Student: The site on this target, a glycosyltransferase family 2 protein from Streptomyces, poses a mixed chemical problem. Greasy side chains and a strand with backbone free to pair lie right beside charged aspartates and arginines. How does one small protein of 64 residues satisfy both? Here are the two chains I am starting from.
Target sequence: MTPPDTPAHTATGTADPVHRAAGAEVSYAVVIPTLGRPCLKDCLRALAEAGEPWPDQVVLVDDRPEPGEPLPLEAAGPLQDRIRTTATGGRGPAAARNAGLAAVGTPWVVFLDDDVRVTPDWSRRLTADLAAADVRTGGVQGRLHVPLDAGRRHTDWERGTAGLEGAAWATADMAYRSAALRDVGGFDERFP
Starting binder: MRKLTIRAKFKGDRVFFTFELVDDDDDDPFSLEVEDEDDERTITVTSPRNIALDAFLAALEEAR

A model of the two together, with the target as the first chain:
């Protein structure tokens, strides 16, 4: 192999904005397993309201055992154009995550439970963390705030007393390098 | 059976982790190590590949 054209790289010499644009923007997908419960609307709205950089793909995985009402994609506002839906028919959350992962075409994937509301600066914080990840990094977890009650702010005492470990930052806000997650076999479907 | 080692480093309020497939089959199916040195916590979970993510997520929740 001979390099295609050495002179093309040096033609301008002064500015490389085209070469740097890809490094400043990180492409990711969001996979959301759902049973179509009302909380999905708030999840999608919060994701849209987190603003740019938006995910290039959103994969909603409909895991209802039986067909139901159409999922409320309109809650995502303009982000709706990036949403695709697939169905797993009630095989459980691990199978739904794996089905979503199979549809992902981006280098990074984030899994959100359908009852999670990301913060307004979530997309910015996430992509900054992804940009800082080195080549060996297979995943990143950020801090996620899940309200205990709808909109009510909790003291540190309430969080410690209420036993929030399972809801506050479980799998929600974990970003994985898609290829690395596939290489290790995804999620174990024997666990609900 | 192949095992998966997941090593996580806490950097501020973020966690960065790596995956490493391990080609051994020693007697212990799981290991969990938590190391605190100065301002950095490291969690290392090694387990059979098919349960490794779940085991890691449980360990991560316990360590926060």
């Amino acid at each position: 192999m001979t390099p295609p054209d050495t002179p093309a790289h040096t033609a301008t010499g002064t500015a490389d904005p085209v070469h740097r644009a890809a490094g400043a923007e990180v492409s990711y997908a969001v996979v959301i397993p759902t049973l179509g419960r009302p909380c999905l609307k708030d999840c999608l709205r919060a994701l849209a309201e987190a603003g740019e950089p938006w995910p290039d793909q959103v994969v909603l995985v409909d895991d209802r055992p039986e067909p139901g009402e159409p999922l409320p994609l309109e809650a995502a506002g303009p982000l709706q154009d990036r949403i695709r839906t697939t169905a797993t028919g009630g095989r459980g959350p691990a199978a739904a995550r794996n089905a979503g992962l199979a549809a992902v075409g981006t280098p990074w994937v984030v899994f959100l439970d359908d009852d999670v509301r990301v913060t307004p600066d979530w997309s910015r914080r996430l992509t900054a963390d992804l940009a800082a990840a080195d080549v060996r990094t297979g995943g990143v977890q950020g801090r996620l705030h899940v309200p205990l009650d709808a909109g009510r702010r909790h003291t540190d005492w309430e969080r410690g007393t209420a036993g929030l470990e399972g809801a506050a930052w479980a799998t929600a806000d974990m970003a994985y390098r898609s290829a690395a997650l596939r290489d290790v076999g995804g999620f174990d479907e024997r666990f609900p | 059976m192949r095992k998966l080692t997941i090593r996580a480093k806490f950097k501020g309020d973020r966690v960065f982790f790596t995956f490493e497939l391990v080609d051994d089959d020693d007697d212990d199916p799981f290991s969990l190590e938590v190391e605190d040195e100065d301002d950095e916590r490291t969690i290392t979970v090694t387990s059979p590949r098919n349960i490794a993510l779940d085991a890691f997520l449980a360990a991560l929740e316990e360590a926060r």

Tutor: Mostly by dividing the work. In the starting model, the binder's second strand (residues 14 to 19) pairs with the target's strand around G138 to Q141, with F16 and F17 facing greasy surface. D13 and R14 form salt bridges with the target's R143 and D129. A loop near residue 50 and the helix after it cover V184, F187 and M174. Keep in mind that every structure and every outcome we discuss is calculated, and none has been measured at the bench.

Student: Trial 1 is I51->S + L57->E. In the binder's loop, I51 lightly touches the target's D188 and R190, while L57, on the helix, packs against M174. Is the pair predicted to be harmful or helpful to the complex?

Tutor: Helpful, and by a large margin in the predictions, so both replacements enter the incumbent. S51 still grazes D188, E57 has no steady contact, and the binder's F19 now also reaches G138. Those contacts don't account for so large a gain. Perhaps polar side chains simply suit these partly exposed positions better than greasy ones.

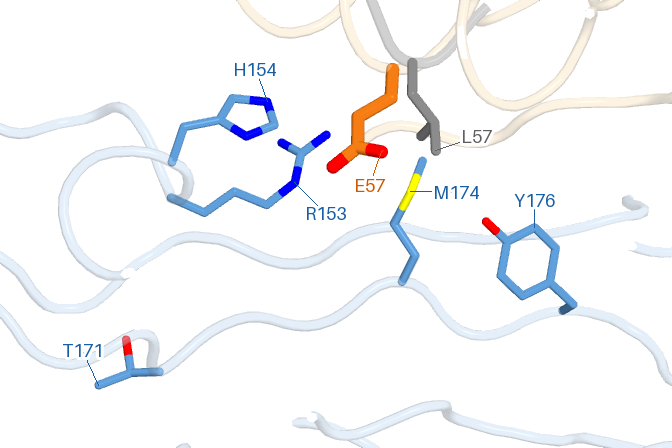
Close-up of L57->E, with the old side chain in gray, the new one in orange and target residues including M174 and Y176 in blue. Throughout, dashed lines are the polar contacts of just the one model drawn; the text counts only contacts that most of the models share.

Student: Trial 2 is F16->V + N50->K. F16, on the second strand, packs against the target's A132, A133, T137 and V140, and N50 sits against D188. Does this variant bind more tightly or more loosely than the incumbent, as predicted?

Tutor: Far more loosely, by prediction; the incumbent stays. The model no longer places the binder reliably, so there are no new contacts to read. Valine is much smaller than phenylalanine and probably fills that greasy patch poorly, though the lysine came along and may share the blame.

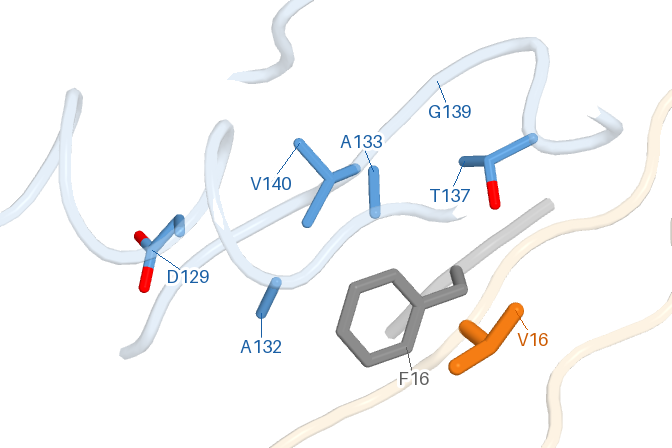
Close-up of F16->V, laid onto the earlier design's pose, with the target's A132, A133, T137 and V140.

Student: Trial 3 is R49->L + E57->L + E61->K. R49, in the loop, packs on the target's V184 and its side chain hydrogen-bonds to that residue's backbone. E57 and E61, on the helix, have no steady contact. Is the predicted affinity pushed up or down?

Tutor: Down, and heavily, in the predictions. The incumbent is unchanged, and again the variant has no dependable placement. One replacement restores the leucine that trial 1 removed, which fits the idea that position 57 prefers a polar group, but three changes together can't prove it.

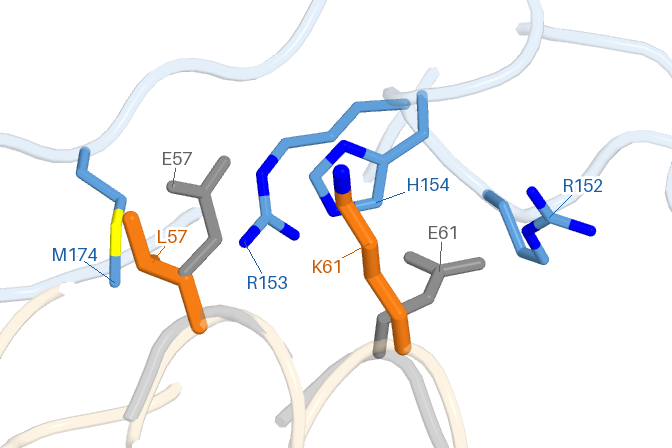
Close-up of E57->L and E61->K, laid onto the earlier design's pose, with target residues including R152, R153 and M174.

Student: Trial 4 is R49->L + N50->R + L53->I. R49 holds V184 as before, N50 packs on D188, and L53, at the start of the helix, packs on the target's F187. Helpful or harmful, by prediction?

Tutor: Helpful, plainly so in the predictions, and all three are carried forward. L49 keeps its packing on V184 without the hydrogen bond. R50 forms a salt bridge with D188, despite sitting near the like-charged R190. I53 now touches Y176, L181, V184 and F187, and the binder's D54 hydrogen-bonds to the backbone of D188. Arginine's positive charge is a natural match for D188, but the trial doesn't separate the three contributions.

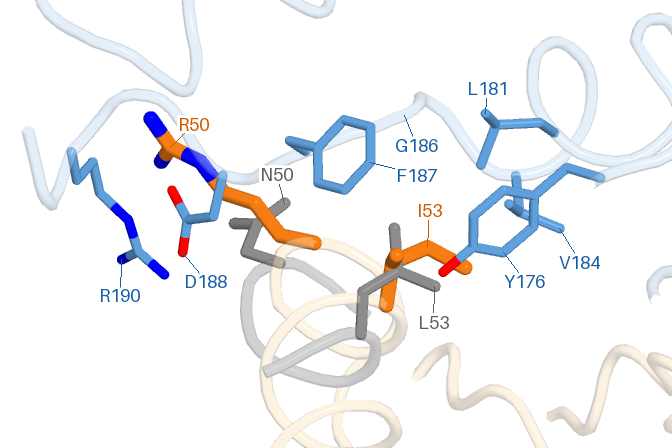
Close-up of L53->I and N50->R, with target residues including Y176, F187, D188 and R190.

Student: Trial 5 is F17->T + R50->Q. The backbone of F17, mid-strand, pairs with the target's G138 and G139, and its ring packs on both glycines, V140, M174 and Y176. R50 has its salt bridge with D188. Is the variant predicted to bind more tightly or more loosely?

Tutor: Much more loosely, according to the predictions, so the incumbent stands. The binder loses its confident position on the target. Threonine is smaller and more polar than phenylalanine, a likely mismatch for that greasy surface, but the glutamine also gives up a charge, so the cause isn't isolated.

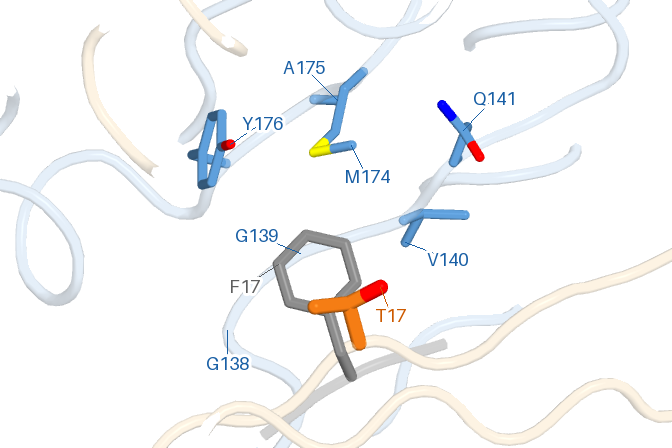
Close-up of F17->T, laid onto the earlier design's pose, with the target's G138, G139, V140, M174 and Y176.

Student: Trial 6 is F17->A + S51->R. F17 has the same broad set of contacts, and S51 packs on the target's D188. Does the predicted affinity go up or down?

Tutor: Down, again by a large predicted margin, and nothing is carried forward. No trustworthy placement survives. Alanine is nonpolar but tiny, so lost size is a reasonable suspicion, with the new arginine as a second possible culprit.

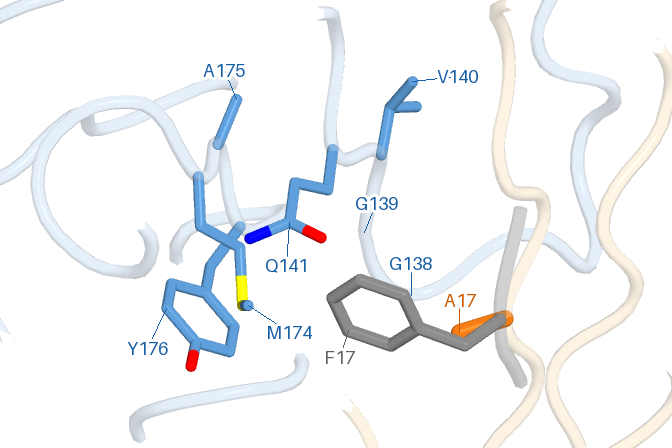
Close-up of F17->A, laid onto the earlier design's pose, with the target's G138, G139, V140, M174 and Y176.

Student: Trial 7 is F17->S + E37->D + E62->A. F17 is the only one of the three in steady contact with the target; E37, on the third strand, and E62, on the helix, have none. Helpful or harmful, as predicted?

Tutor: Harmful, and severely so in the predictions; the incumbent remains. The complex can't be modelled with confidence. Serine is small and polar where a large greasy ring had been, which makes position 17 the leading suspect, though not a proven one.

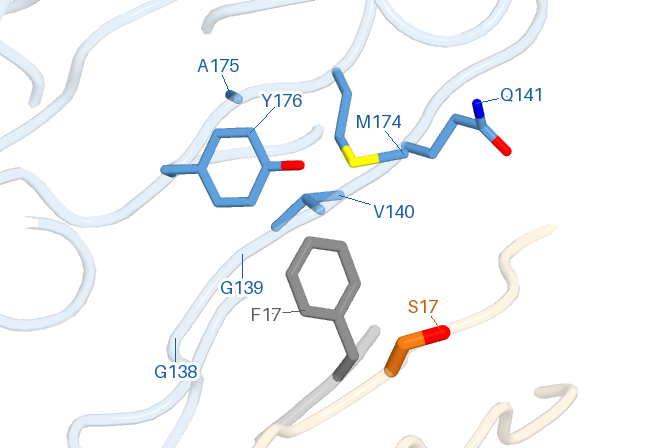
Close-up of F17->S, laid onto the earlier design's pose, with the target's G138, G139, V140, M174 and Y176.

Student: Trial 8 is V15->A + F16->Y. V15 pairs with the target's Q141 through its backbone, and F16 packs on A132, A133, T137 and V140. More tightly or more loosely, by prediction?

Tutor: Far more loosely, the predictions say, so neither is kept. Yet the pose holds: A15 retains the backbone bond and Y16 packs on the same four residues. F17 loses G138, while L60 gains M174 and D54 gains F187. The contacts leave the size of the drop unexplained. One possibility is that tyrosine's polar hydroxyl is unwelcome beside greasy neighbors.

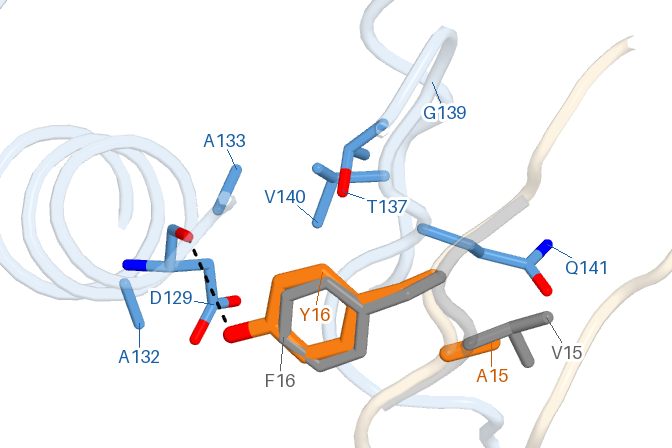
Close-up of F16->Y and V15->A, with target residues including A132, A133, T137, V140 and Q141.

Student: Trial 9 is R50->H + L60->I. R50 is bridged to D188, and L60, late in the helix, packs on the target's Q141. Up or down for the predicted affinity?

Tutor: Down, by a plain but not drastic predicted step, and the incumbent stays. H50 only grazes D188 and R190, and I60 only grazes Q141. Gains elsewhere, including a salt bridge from the binder's E57 to the target's R97, don't compensate. Histidine is often uncharged, so it is probably a weaker partner for D188, although L60 changed too.

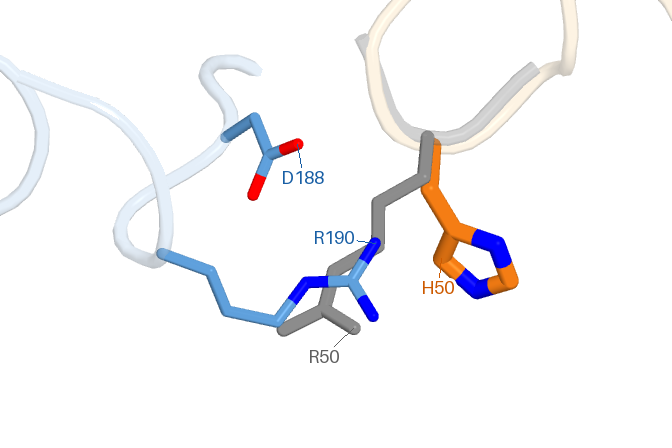
Close-up of R50->H, with the target's D188 and R190.

Student: Trial 10 is I53->L + D54->E. I53 packs on the target's Y176, L181, V184 and F187, and the side chain of D54 hydrogen-bonds to the backbone of D188. Is this predicted to help or to harm?

Tutor: Neither; the predictions call it roughly neutral, and the incumbent is retained. L53 keeps L181 and F187, adds G186, and gives up Y176 and V184. E54 keeps the hydrogen bond and also packs on F191. Each replacement preserves the chemical character of its position, which probably explains the small effect.

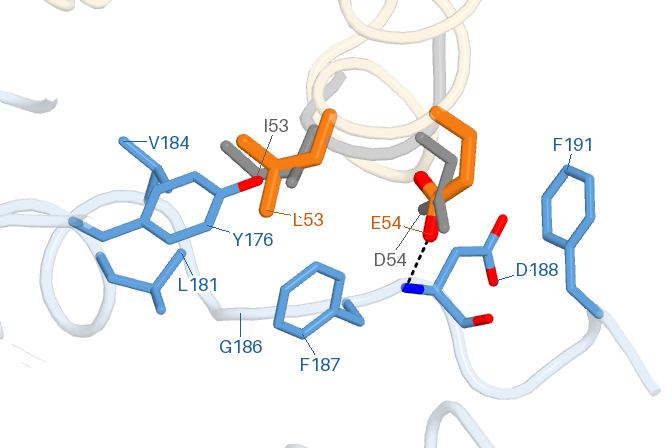
Close-up of I53->L and D54->E, with target residues including Y176, L181, F187, D188 and F191.

Student: Trial 11 is D13->L + E57->Y. D13, in the loop before the second strand, lightly touches the target's R125, Q141, G142 and R143. E57 now hydrogen-bonds to Y176. Does the variant bind more tightly or more loosely, as computed?

Tutor: Much more loosely, in the computed result, and the incumbent is untouched. The binder has no settled placement. Leucine offers no negative charge to the nearby arginines, a likely cost, but the tyrosine could be equally responsible.

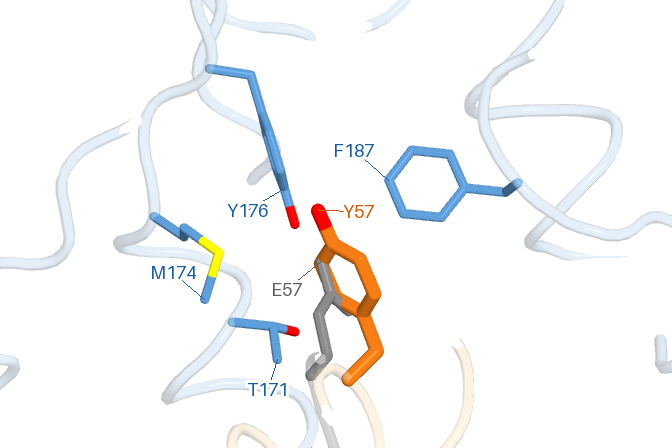
Close-up of E57->Y, laid onto the earlier design's pose, with the target's T171, M174, Y176 and F187.

Student: Trial 12 is F17->L + E37->D + S51->E. F17 makes its usual contacts, E37 makes none, and S51 packs on D188. Which way does the predicted affinity move?

Tutor: Down, by a large amount in the predictions, so the incumbent holds. Confidence in the pose is lost. Leucine is greasy but lacks the aromatic ring, which may matter here; equally, S51->E sets a negative charge near D188.

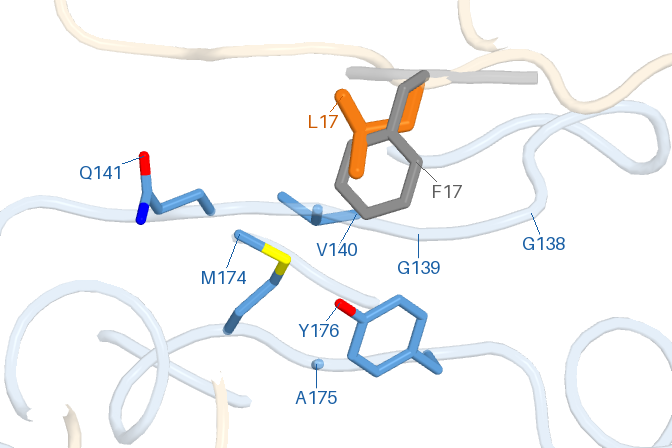
Close-up of F17->L, laid onto the earlier design's pose, with the target's G138, G139, V140, M174 and Y176.

Student: Trial 13 is R50->Q + E61->K. R50 has the D188 salt bridge, and E61, on the helix, just grazes the target's A170. Helpful or harmful, by prediction?

Tutor: Harmful, by a wide predicted margin; both are dropped. The model finds no reliable arrangement. Glutamine is uncharged and can't form a salt bridge with D188, a plausible cause, though the lysine isn't ruled out.

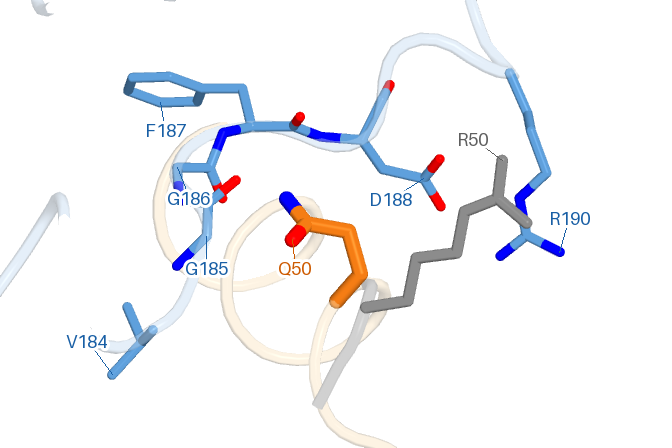
Close-up of R50->Q, laid onto the earlier design's pose, with target residues including F187, D188 and R190.

Student: Trial 14 is V15->Y + I53->L + D54->K. V15 pairs by backbone with Q141, I53 packs on its greasy cluster, and D54 bonds to the backbone of D188. Is the predicted binding tighter or looser?

Tutor: Far looser, as predicted, and the incumbent stays. No contacts can be read with confidence. I53->L was tolerated in trial 10, so suspicion shifts to the other two. Lysine lacks the acid group that both D54 and E54 have, and that may be part of the loss.

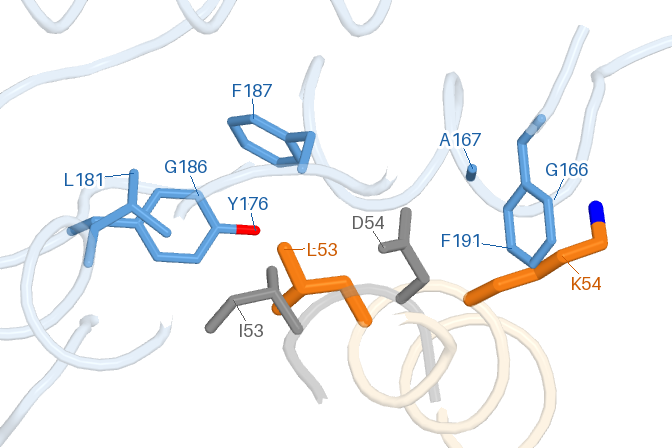
Close-up of I53->L and D54->K, with target residues including Y176, L181, F187 and F191.

Student: Trial 15 is L49->P + E61->R. L49 packs on the target's V184, and E61 grazes A170. Up or down, in the predictions?

Tutor: Down, and sharply, so neither is adopted. The predicted placement falls apart. Proline is rigid and may disturb the loop, but this trial alone can't separate it from the arginine.

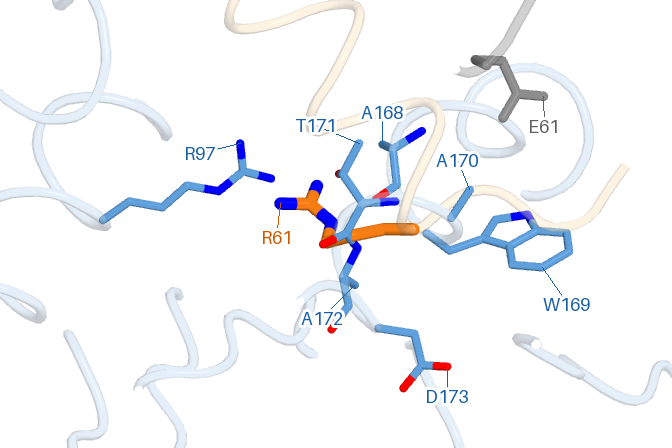
Close-up of E61->R, laid onto the earlier design's pose, with target residues including R97, W169 and A170.

Student: Trial 16 is V15->E + F56->V. V15 has its backbone pairing with Q141, and F56, on the helix, lightly touches M174. Helpful or harmful, as predicted?

Tutor: Harmful, with a large predicted loss, and the incumbent remains. The pose is again unreliable. A charge at position 15 may be poorly tolerated, but the smaller side chain at 56 is an alternative explanation.

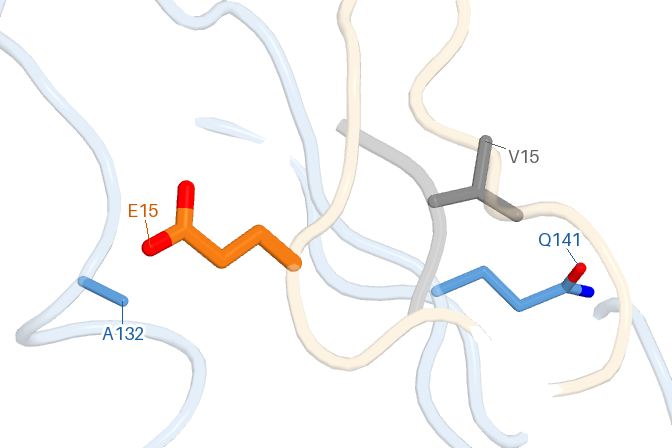
Close-up of V15->E, laid onto the earlier design's pose, with the target's A132 and Q141.

Student: Trial 17 is L4->I + D13->N. L4, on the first strand, packs on V184, and D13 lies lightly against R125, Q141, G142 and R143. Tighter or looser, by prediction?

Tutor: Much looser, the predictions suggest, so nothing changes in the incumbent. The pose survives: I4 still packs on V184, N13 gains a backbone pairing with R143, and S51 hydrogen-bonds to D188 and R190. These contacts don't explain the drop. Asparagine's missing negative charge near two arginines is one candidate.

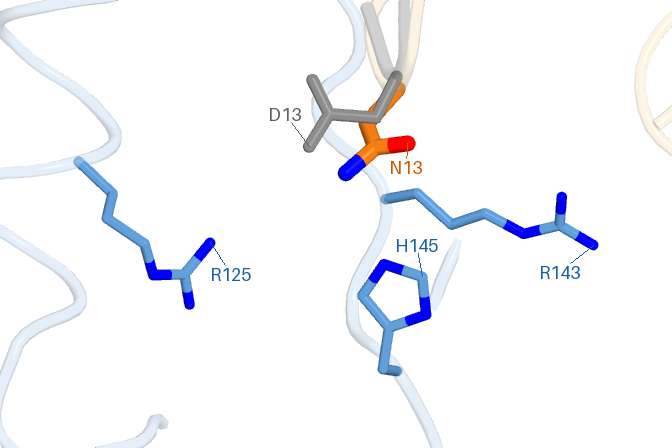
Close-up of D13->N, with the target's R125, R143 and H145.

Student: Trial 18 is E61->R + A63->V. E61 grazes the target's A170, and A63, near the end of the helix, has no steady contact. Up or down for the predicted affinity?

Tutor: Up, by a plain predicted step, and both join the incumbent. Neither R61 nor V63 makes a steady contact, so the interface offers no explanation. Since R61 is accepted here, the proline looks the likelier problem in trial 15.

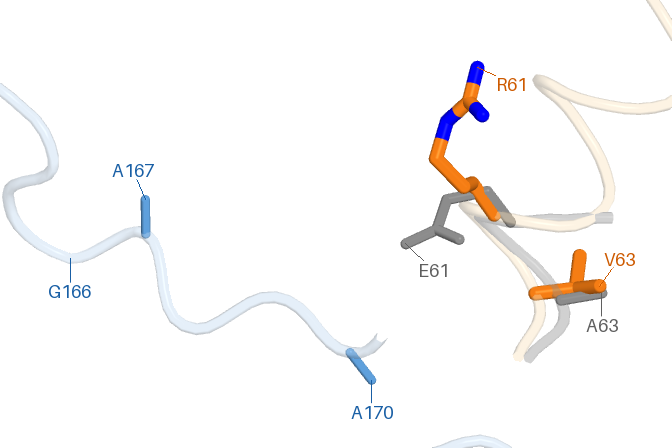
Close-up of E61->R and A63->V, with the target's G166, A167 and A170.

Student: Which design finishes best, then?

Tutor: The one from trial 18, predicted to be far better than the start. It carries R49->L + N50->R + I51->S + L53->I + L57->E + E61->R + A63->V.
Final binder: MRKLTIRAKFKGDRVFFTFELVDDDDDDPFSLEVEDEDDERTITVTSPLRSAIDAFEAALREVR

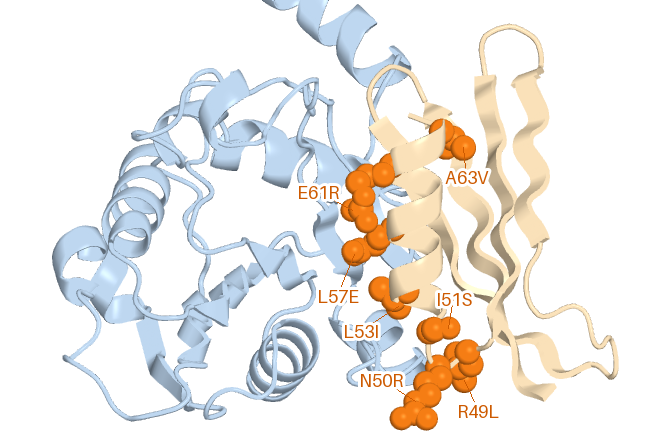
The whole final complex, with the target in pale blue, the binder in pale orange, and the side chains that differ from the start as orange spheres.

Student: What does this target want from a binder?

Tutor: The predictions favor a large, purely greasy aromatic at positions 16 and 17, against the target's A132 to V140 stretch and its M174 and Y176. Every smaller or more polar substitute there fares far worse, though always alongside another change. Position 15 pairs through its backbone, and alanine, tyrosine and glutamate all appear in losing combinations, so valine is the safer choice.

Around the charges, they favor an acid at 13, near R125 and R143, and arginine at 50, facing D188; histidine and glutamine there accompany losses. Position 54 accepts either acid, and 53 accepts isoleucine or leucine against L181 and F187. Leucine works at 49, where proline is best avoided. At 57, glutamate, which ends up bonded to Y176, looks better than leucine or tyrosine. The gain involving 61 and 63 is worth keeping, but its cause remains open.